Side-chain replacements in a minibinder for glycine cleavage system H protein

The target is glycine cleavage system H protein from a Nitrospirota bacterium.

Target sequence: MAKINDCDIPEDLYYDGEHDVWVRFEESNTFVVGMTDIAQSLAGRFLYAHIKEAGKHVEAGKSIATVESSKWVGPVRTPVAGEIIAVNEKVEENPCLINKSPYNDGWIARLKIKDIAEAKNRLITGKAAVEVYKKKIEEQKIECKKIK

Starting binder sequence: SFFRVEFEDPKLFKKLRKLVKELKKEYPGLVFDEDNEGNLSPEQEKVLEELLKKFKKKHPDIPIDEELRRDAFKLLAIYFDQ

This is the structural model for those sequences.
């Protein structure tokens, strides 16, 4: 796992290049979306989260959830189109899980897609992803922290 | 930037958000798309103007400038999504 200015950037995840979300591909053409350590650090402590219901289809780049902190509100977007098949109800009950554990307990939604190989081709991962975010972290002087 | 709306004044954000959530109850099927800020339908324009009018009535000491109008649109786009 790469770490730059205390920002964790898992090399086994996929990213859309905007540093807001991560994607974890699973078996059976499913994937999980969550918010990155960079995104939660910039937003601050989340006070509210609402995730769209299972069964909804969401187009690429569209919202799967709304999150709110004291000074920010915005969508969590899926970079890949899919049908929501599971939502993290613990995040709705305790939104600061996103801040405390962005890559594990703070996951947002699991989705299903027909063609996972095409989805992977549109995202960045591994060493290439780390280099993209290292540049952004340094240029914007981003510093990450987690809420204890 | 990750979020579309960042508020220097959290108090202003809370005031606008409350009004947006109330309006959503009045227009449950209406959708706003963030990409269409300059090309709103007549119903979307009506709702944006209604939001700003309600805000001005409740907070007459806060000016309605272009930045506030843009923030109001962004909140509508966030809460009036599918």
């Amino acid at each position: 796992m790469a770490k730059i200015n205390d920002c964790d950037i898992p090399e086994d995840l996929y990213y859309d290049g905007e540093h807001d979300v991560w994607v974890r591909f699973e078996e059976s053409n499913t994937f999980v979306v969550g918010m990155t350590d960079i995104a939660q650090s910039l937003a601050g402590r989340f006070l509210y989260a609402h995730i769209k219901e299972a069964g909804k289809h969401v187009e690429a780049g569209k919202s799967i959830a709304t999150v709110e902190s004291s000074k920010w509100v915005g969508p969590v977007r899926t970079p890949v189109a899919g049908e929501i098949i599971a939502v993290n109800e613990k995040v709705e009950e305790n939104p600061c899980l996103i801040n405390k554990s962005p890559y594990n307990d703070g996951w947002i939604a699991r989705l299903k897609i027909k063609d996972i190989a095409e989805a992977k081709n549109r995202l960045i991962t591994g060493k290439a992803a780390v280099e993209v975010y290292k540049k952004k972290i340094e240029e914007q002087k981003i510093e990450c922290k987690k809420i204890k | 930037s990750f979020f579309r709306v960042e508020f220097e004044d959290p108090k202003l954000f809370k005031k606008l958000r409350k009004l947006v959530k109330e309006l959503k109850k009045e227009y449950p099927g209406l959708v706003f798309d963030e990409d269409n800020e300059g090309n709103l339908s007549p119903e979307q324009e009506k709702v944006l103007e209604e939001l700003l009018k309600k805000f001005k009535k409740k907070h007459p000491d806060i000016p309605i400038d272009e930045e506030l109008r843009r923030d109001a649109f962004k909140l509508l786009a966030i809460y009036f999504d599918q």

All structures and effects on binding are computed estimates, and none has been tested by experiment.

In the model, the first replacement, E45L, appears to leave the binder no better or worse at binding. Neither side chain at this helix 2 position makes lasting contact with the target, and the loss of contact between binder E6 and target W72 has no evident cost. The starting sequence remains the working design, the best so far.

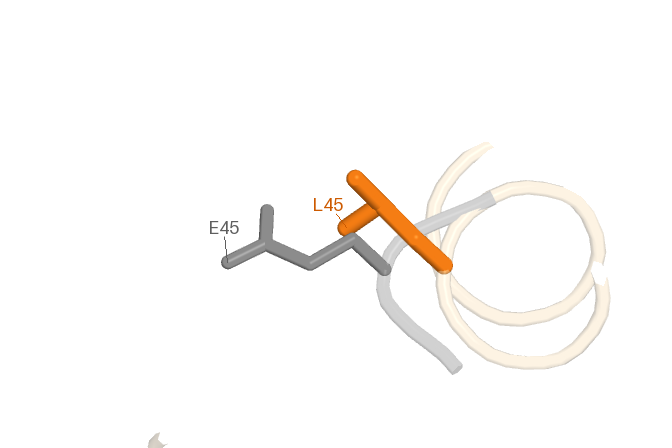
Binder E45L, with no target residue near enough to draw; close-ups show old side chains in gray, new ones in orange and target residues in blue. The close-ups each come from a single predicted structure, whose polar contacts are dashed; the discussion ignores those that don't recur across predictions.

The predicted effect of F7I is likewise neutral. In the binder's N-terminal loop, F7 forms a backbone hydrogen bond with target K71, whereas isoleucine only grazes that residue. The weaker contact seems tolerable, but F7 stays.

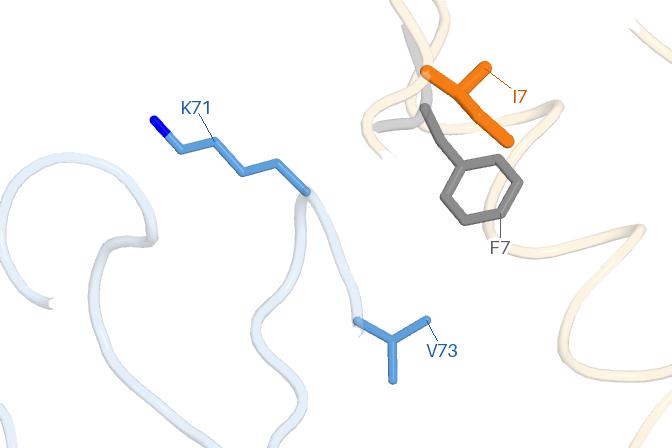
Binder F7I beside target K71 and V73.

With Q82E, the binder is expected to bind about as tightly. Its terminal glutamine has a backbone-mediated hydrogen bond with target K56, while glutamate merely brushes K52 and K56. The added charge finds no firm partner in these lysines, and Q82 is retained.

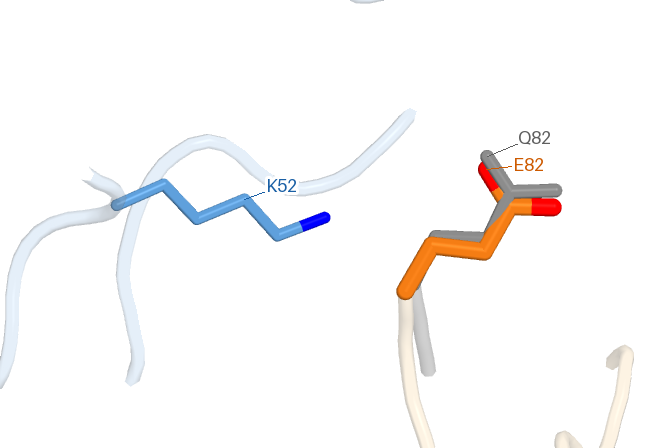
Binder Q82E beside target K52.

After F7M, the predicted affinity is higher. The backbone bond with target K71 persists, while binder F13 gains contact with target W72 and binder R17 with target V73. Flexible, nonpolar methionine may let the neighboring helix settle more closely. F7M enters the working design.

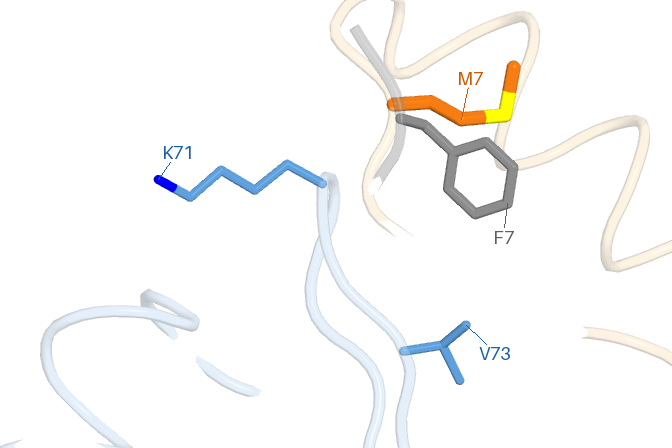
Binder F7M beside target K71 and V73.

P10H lowers the computed binding strength. In helix 1, proline lightly touches target S70, and histidine instead rests against K71. However, binder V5 loses both its backbone hydrogen bond and its packing with target V73. The bulkier residue may displace the preceding loop, and P10 is kept.

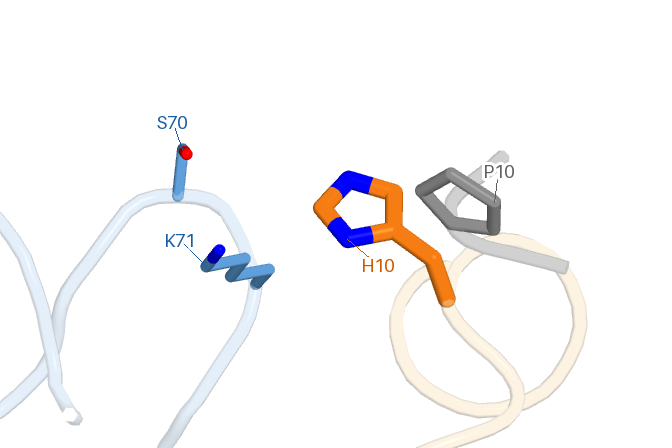
Binder P10H with target S70 and K71, the old binder superimposed on the new pose.

With L75F in place, predicted binding is far weaker. The leucine in helix 3 has only marginal contact with target V73, yet the variant has no reliably modeled bound position. An aromatic ring may crowd the interface or the binder's own core. L75 stays.

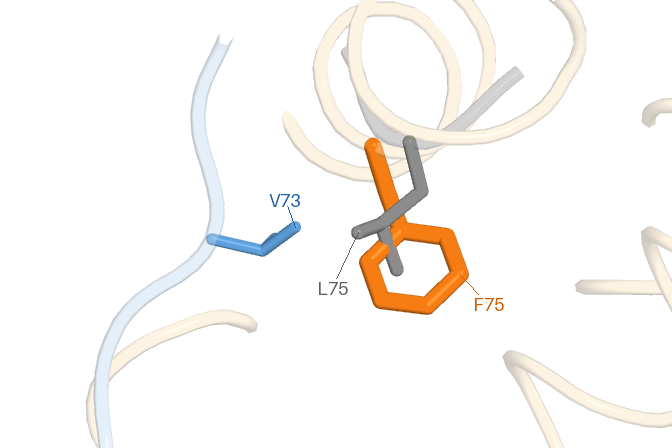
Binder L75F with target V73, the variant superimposed on the earlier pose.

The paired replacement F3W/V5L appears to make the modeled binder worse at binding. Tryptophan lies against target P75, which phenylalanine only skims. Leucine preserves valine's backbone bond with target V73 but not its packing, and binder R17 also loses its packing against V73. The two N-terminal changes cannot be judged separately, and neither is adopted.

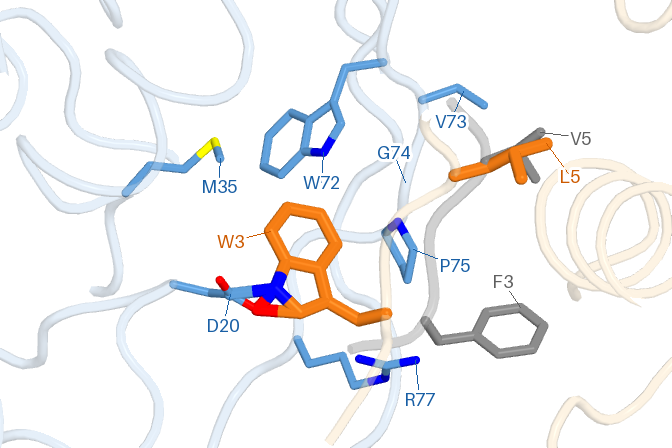
Binder F3W/V5L among target D20, M35, W72, V73, G74, P75 and R77.

F13M reduces predicted engagement of the target. From helix 1, F13 lies across target S70, K71, W72 and V73, whereas methionine holds no lasting contact. The binder shifts: its F3 reaches target W72 and its R17 bonds to the S70 backbone, but its V5 loses the backbone bond with V73 and its Y79 the packing against E68. The broad ring seems to seat the binder, and it is retained.

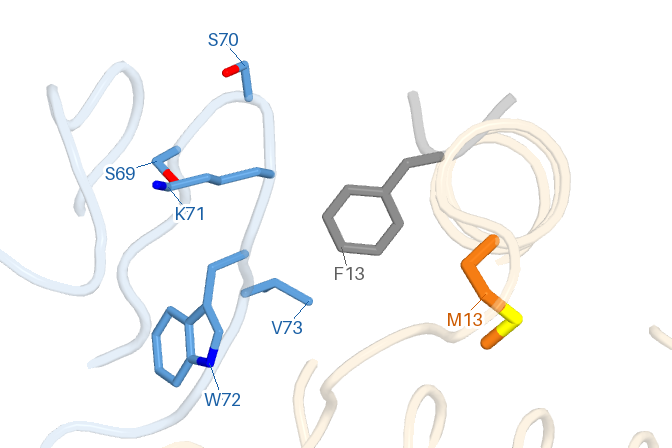
Binder F13M beside target S69 through V73.

With D35E, binding is expected to be about as tight. The loop aspartate forms a salt bridge with target K62 that the longer glutamate does not sustain. That bridge seems dispensable, perhaps because binder D33 can also pair with K62. The working design is unchanged.

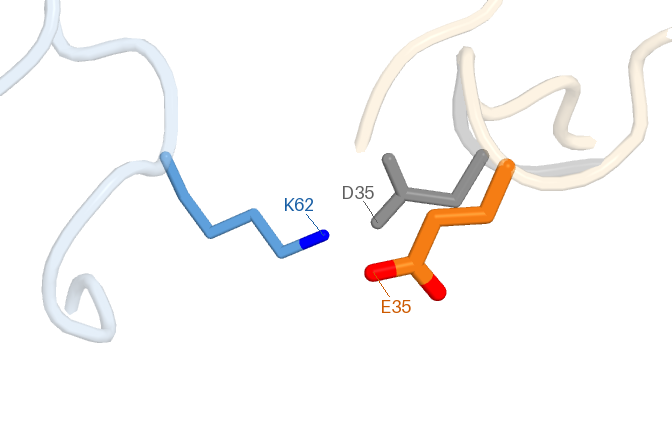
Binder D35E beside target K62.

After D81M, the predicted affinity is much lower, with no dependable bound arrangement. Near the binder's C terminus, D81 forms a salt bridge with target K52 and a hydrogen bond with S63. Methionine cannot stand in for a carboxylate, suggesting that this is an important polar anchor. D81 is kept.

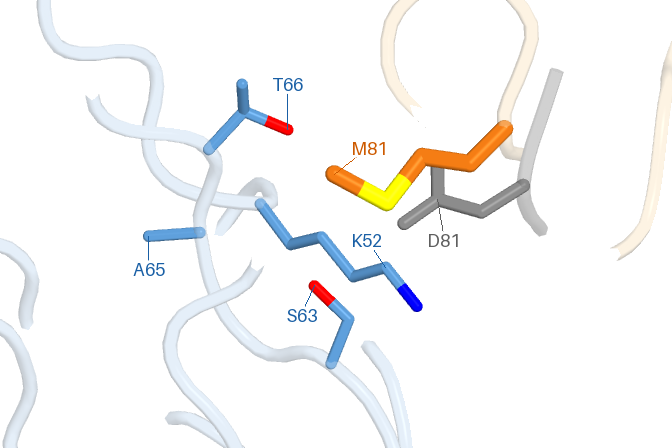
Binder D81M among target K52, S63, A65 and T66.

F13E brings computed binding down. Glutamate gives up the ring's contacts with target S70 through V73, and binder Y79 again loses its packing against target E68. New contacts from binder R17 to target S70, and from binder I78 to target T66 and G74, do not compensate. As with methionine, the missing aromatic surface is the likely cause, and F13 remains.

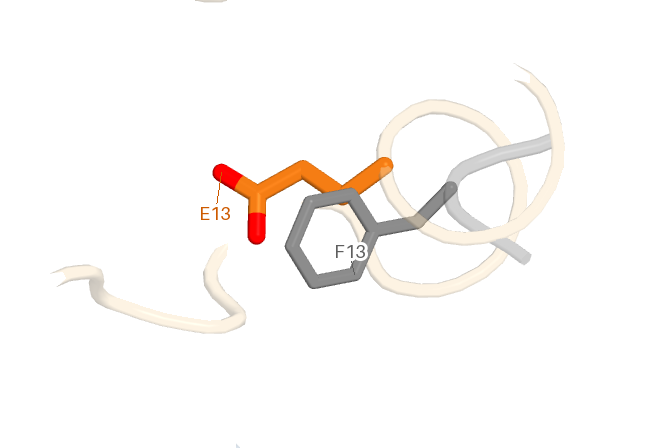
Binder F13E, the old binder superimposed on the new pose, with no target residue near enough to draw.

With E34K in place, predicted binding is far weaker, and the binder cannot be placed with confidence. The loop glutamate forms a salt bridge with target R77, so lysine presumably turns attraction into repulsion. E34 stays.

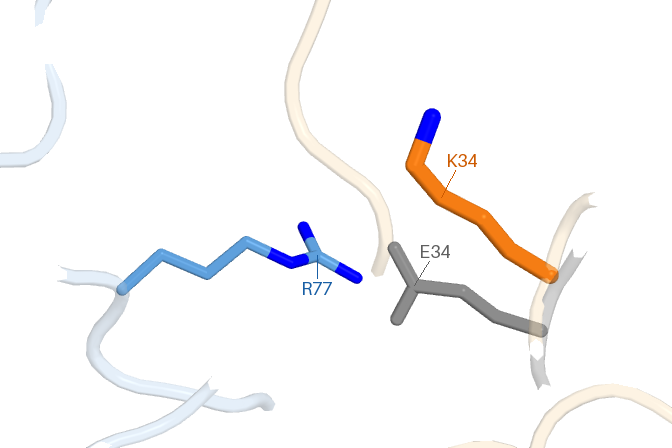
Binder E34K beside target R77.

In the model, R4H appears to make the binder far better at binding. Both side chains rest against target W72 from the N-terminal loop. A compact ring may suit the tryptophan better than a long, charged chain, although the contacts do not explain so large a gain. R4H is carried forward.

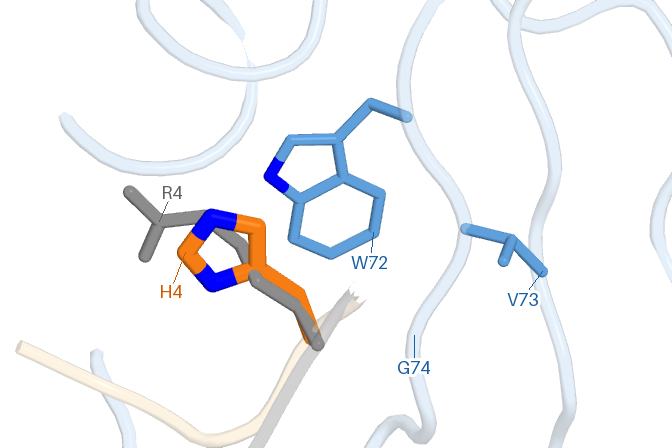
Binder R4H beside target W72, V73 and G74.

R17L/H59E improves predicted engagement. In helix 1, leucine trades arginine's salt bridge with target E68 and packing against V73 for glancing contacts, while loop position 59 has no lasting target contact before or after. Binder E6 gains a salt bridge with target K71, and binder F13 and Y79 gain packing against target S70 and T66, respectively. Binder P10 loses contact with target S70, D35 its bridge to K62, and Y79 its packing against E68. Both replacements join the working design, though neither can be credited alone.

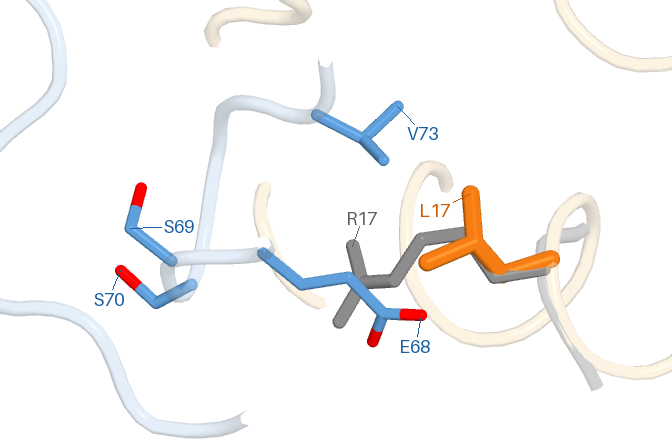
Binder R17L beside target E68, S69, S70 and V73.

With E43D, the binder is expected to bind just as tightly. Neither acid at this helix 2 position engages the target persistently, which probably explains why shortening it matters little. E43 is retained.

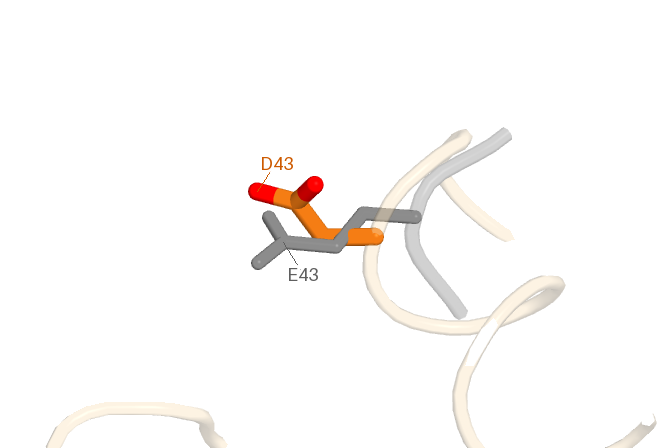
Binder E43D, with no target residue near enough to draw.

After L17Q, the predicted affinity is lower. Glutamine forms a hydrogen bond with target E68, which leucine scarcely reaches, but binder Y79 loses its packing against target T66. A polar link from position 17 to E68 may be worth less than the surrounding fit, so L17 stays.

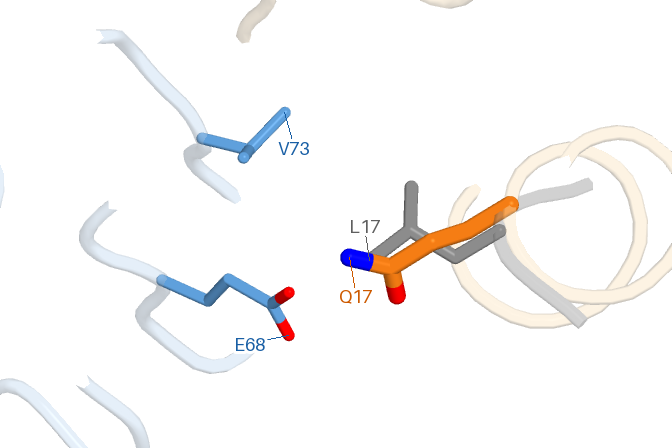
Binder L17Q beside target E68 and V73.

M7Q sends computed binding sharply down. The backbone bond with target K71 disappears, as does binder E6's salt bridge to the same lysine, although binder D35 regains its bridge to target K62. Because isoleucine was tolerated without that backbone bond, glutamine's polarity may be the greater problem. M7 is kept.

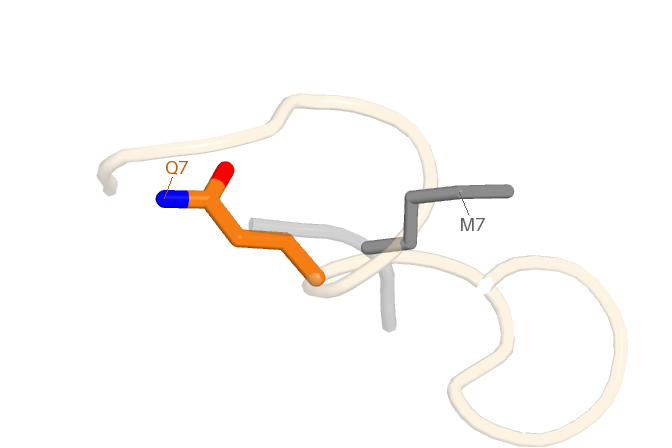
Binder M7Q, the old binder superimposed on the new pose, with no target residue near enough to draw.

The best design overall carries R4H/F7M/R17L/H59E. It is predicted to bind far better than the starting sequence, with a confidently modeled interface.

Final binder sequence: SFFHVEMEDPKLFKKLLKLVKELKKEYPGLVFDEDNEGNLSPEQEKVLEELLKKFKKKEPDIPIDEELRRDAFKLLAIYFDQ

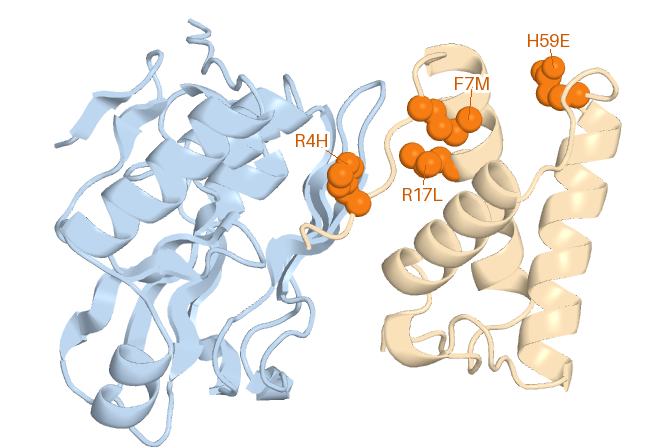
The final complex, with the target in pale blue, the binder in pale orange and side chains that differ from the start as orange spheres.

The predictions favor a binder that fits closely along target S70 through P75. Binder V5 and M7 pair their backbones with target V73 and K71, while binder F2, H4 and E6 lie against target W72 and binder F3 against P75 and R77. Histidine is preferred to arginine at binder position 4. Position 7 favors a nonpolar side chain, with methionine the best of those tried, and position 13 favors its aromatic ring. Leucine outperforms glutamine at position 17. From helix 3, I78 and Y79 add further cover over target V73.

Around this patch, the models favor complementary charges, above all acids at binder positions 34 and 81, facing target R77 and K52. Binder E6, K21 and D33 also bridge to target K71, E68 and K62, respectively, although these positions were not varied. The predictions argue against removing the acid at 81, reversing the charge at 34, losing the ring at 13, placing glutamine at 7, introducing bulkier rings at 10 or 75, or enlarging 3 and 5 together. An added contact offers little predicted benefit when the neighboring fit suffers.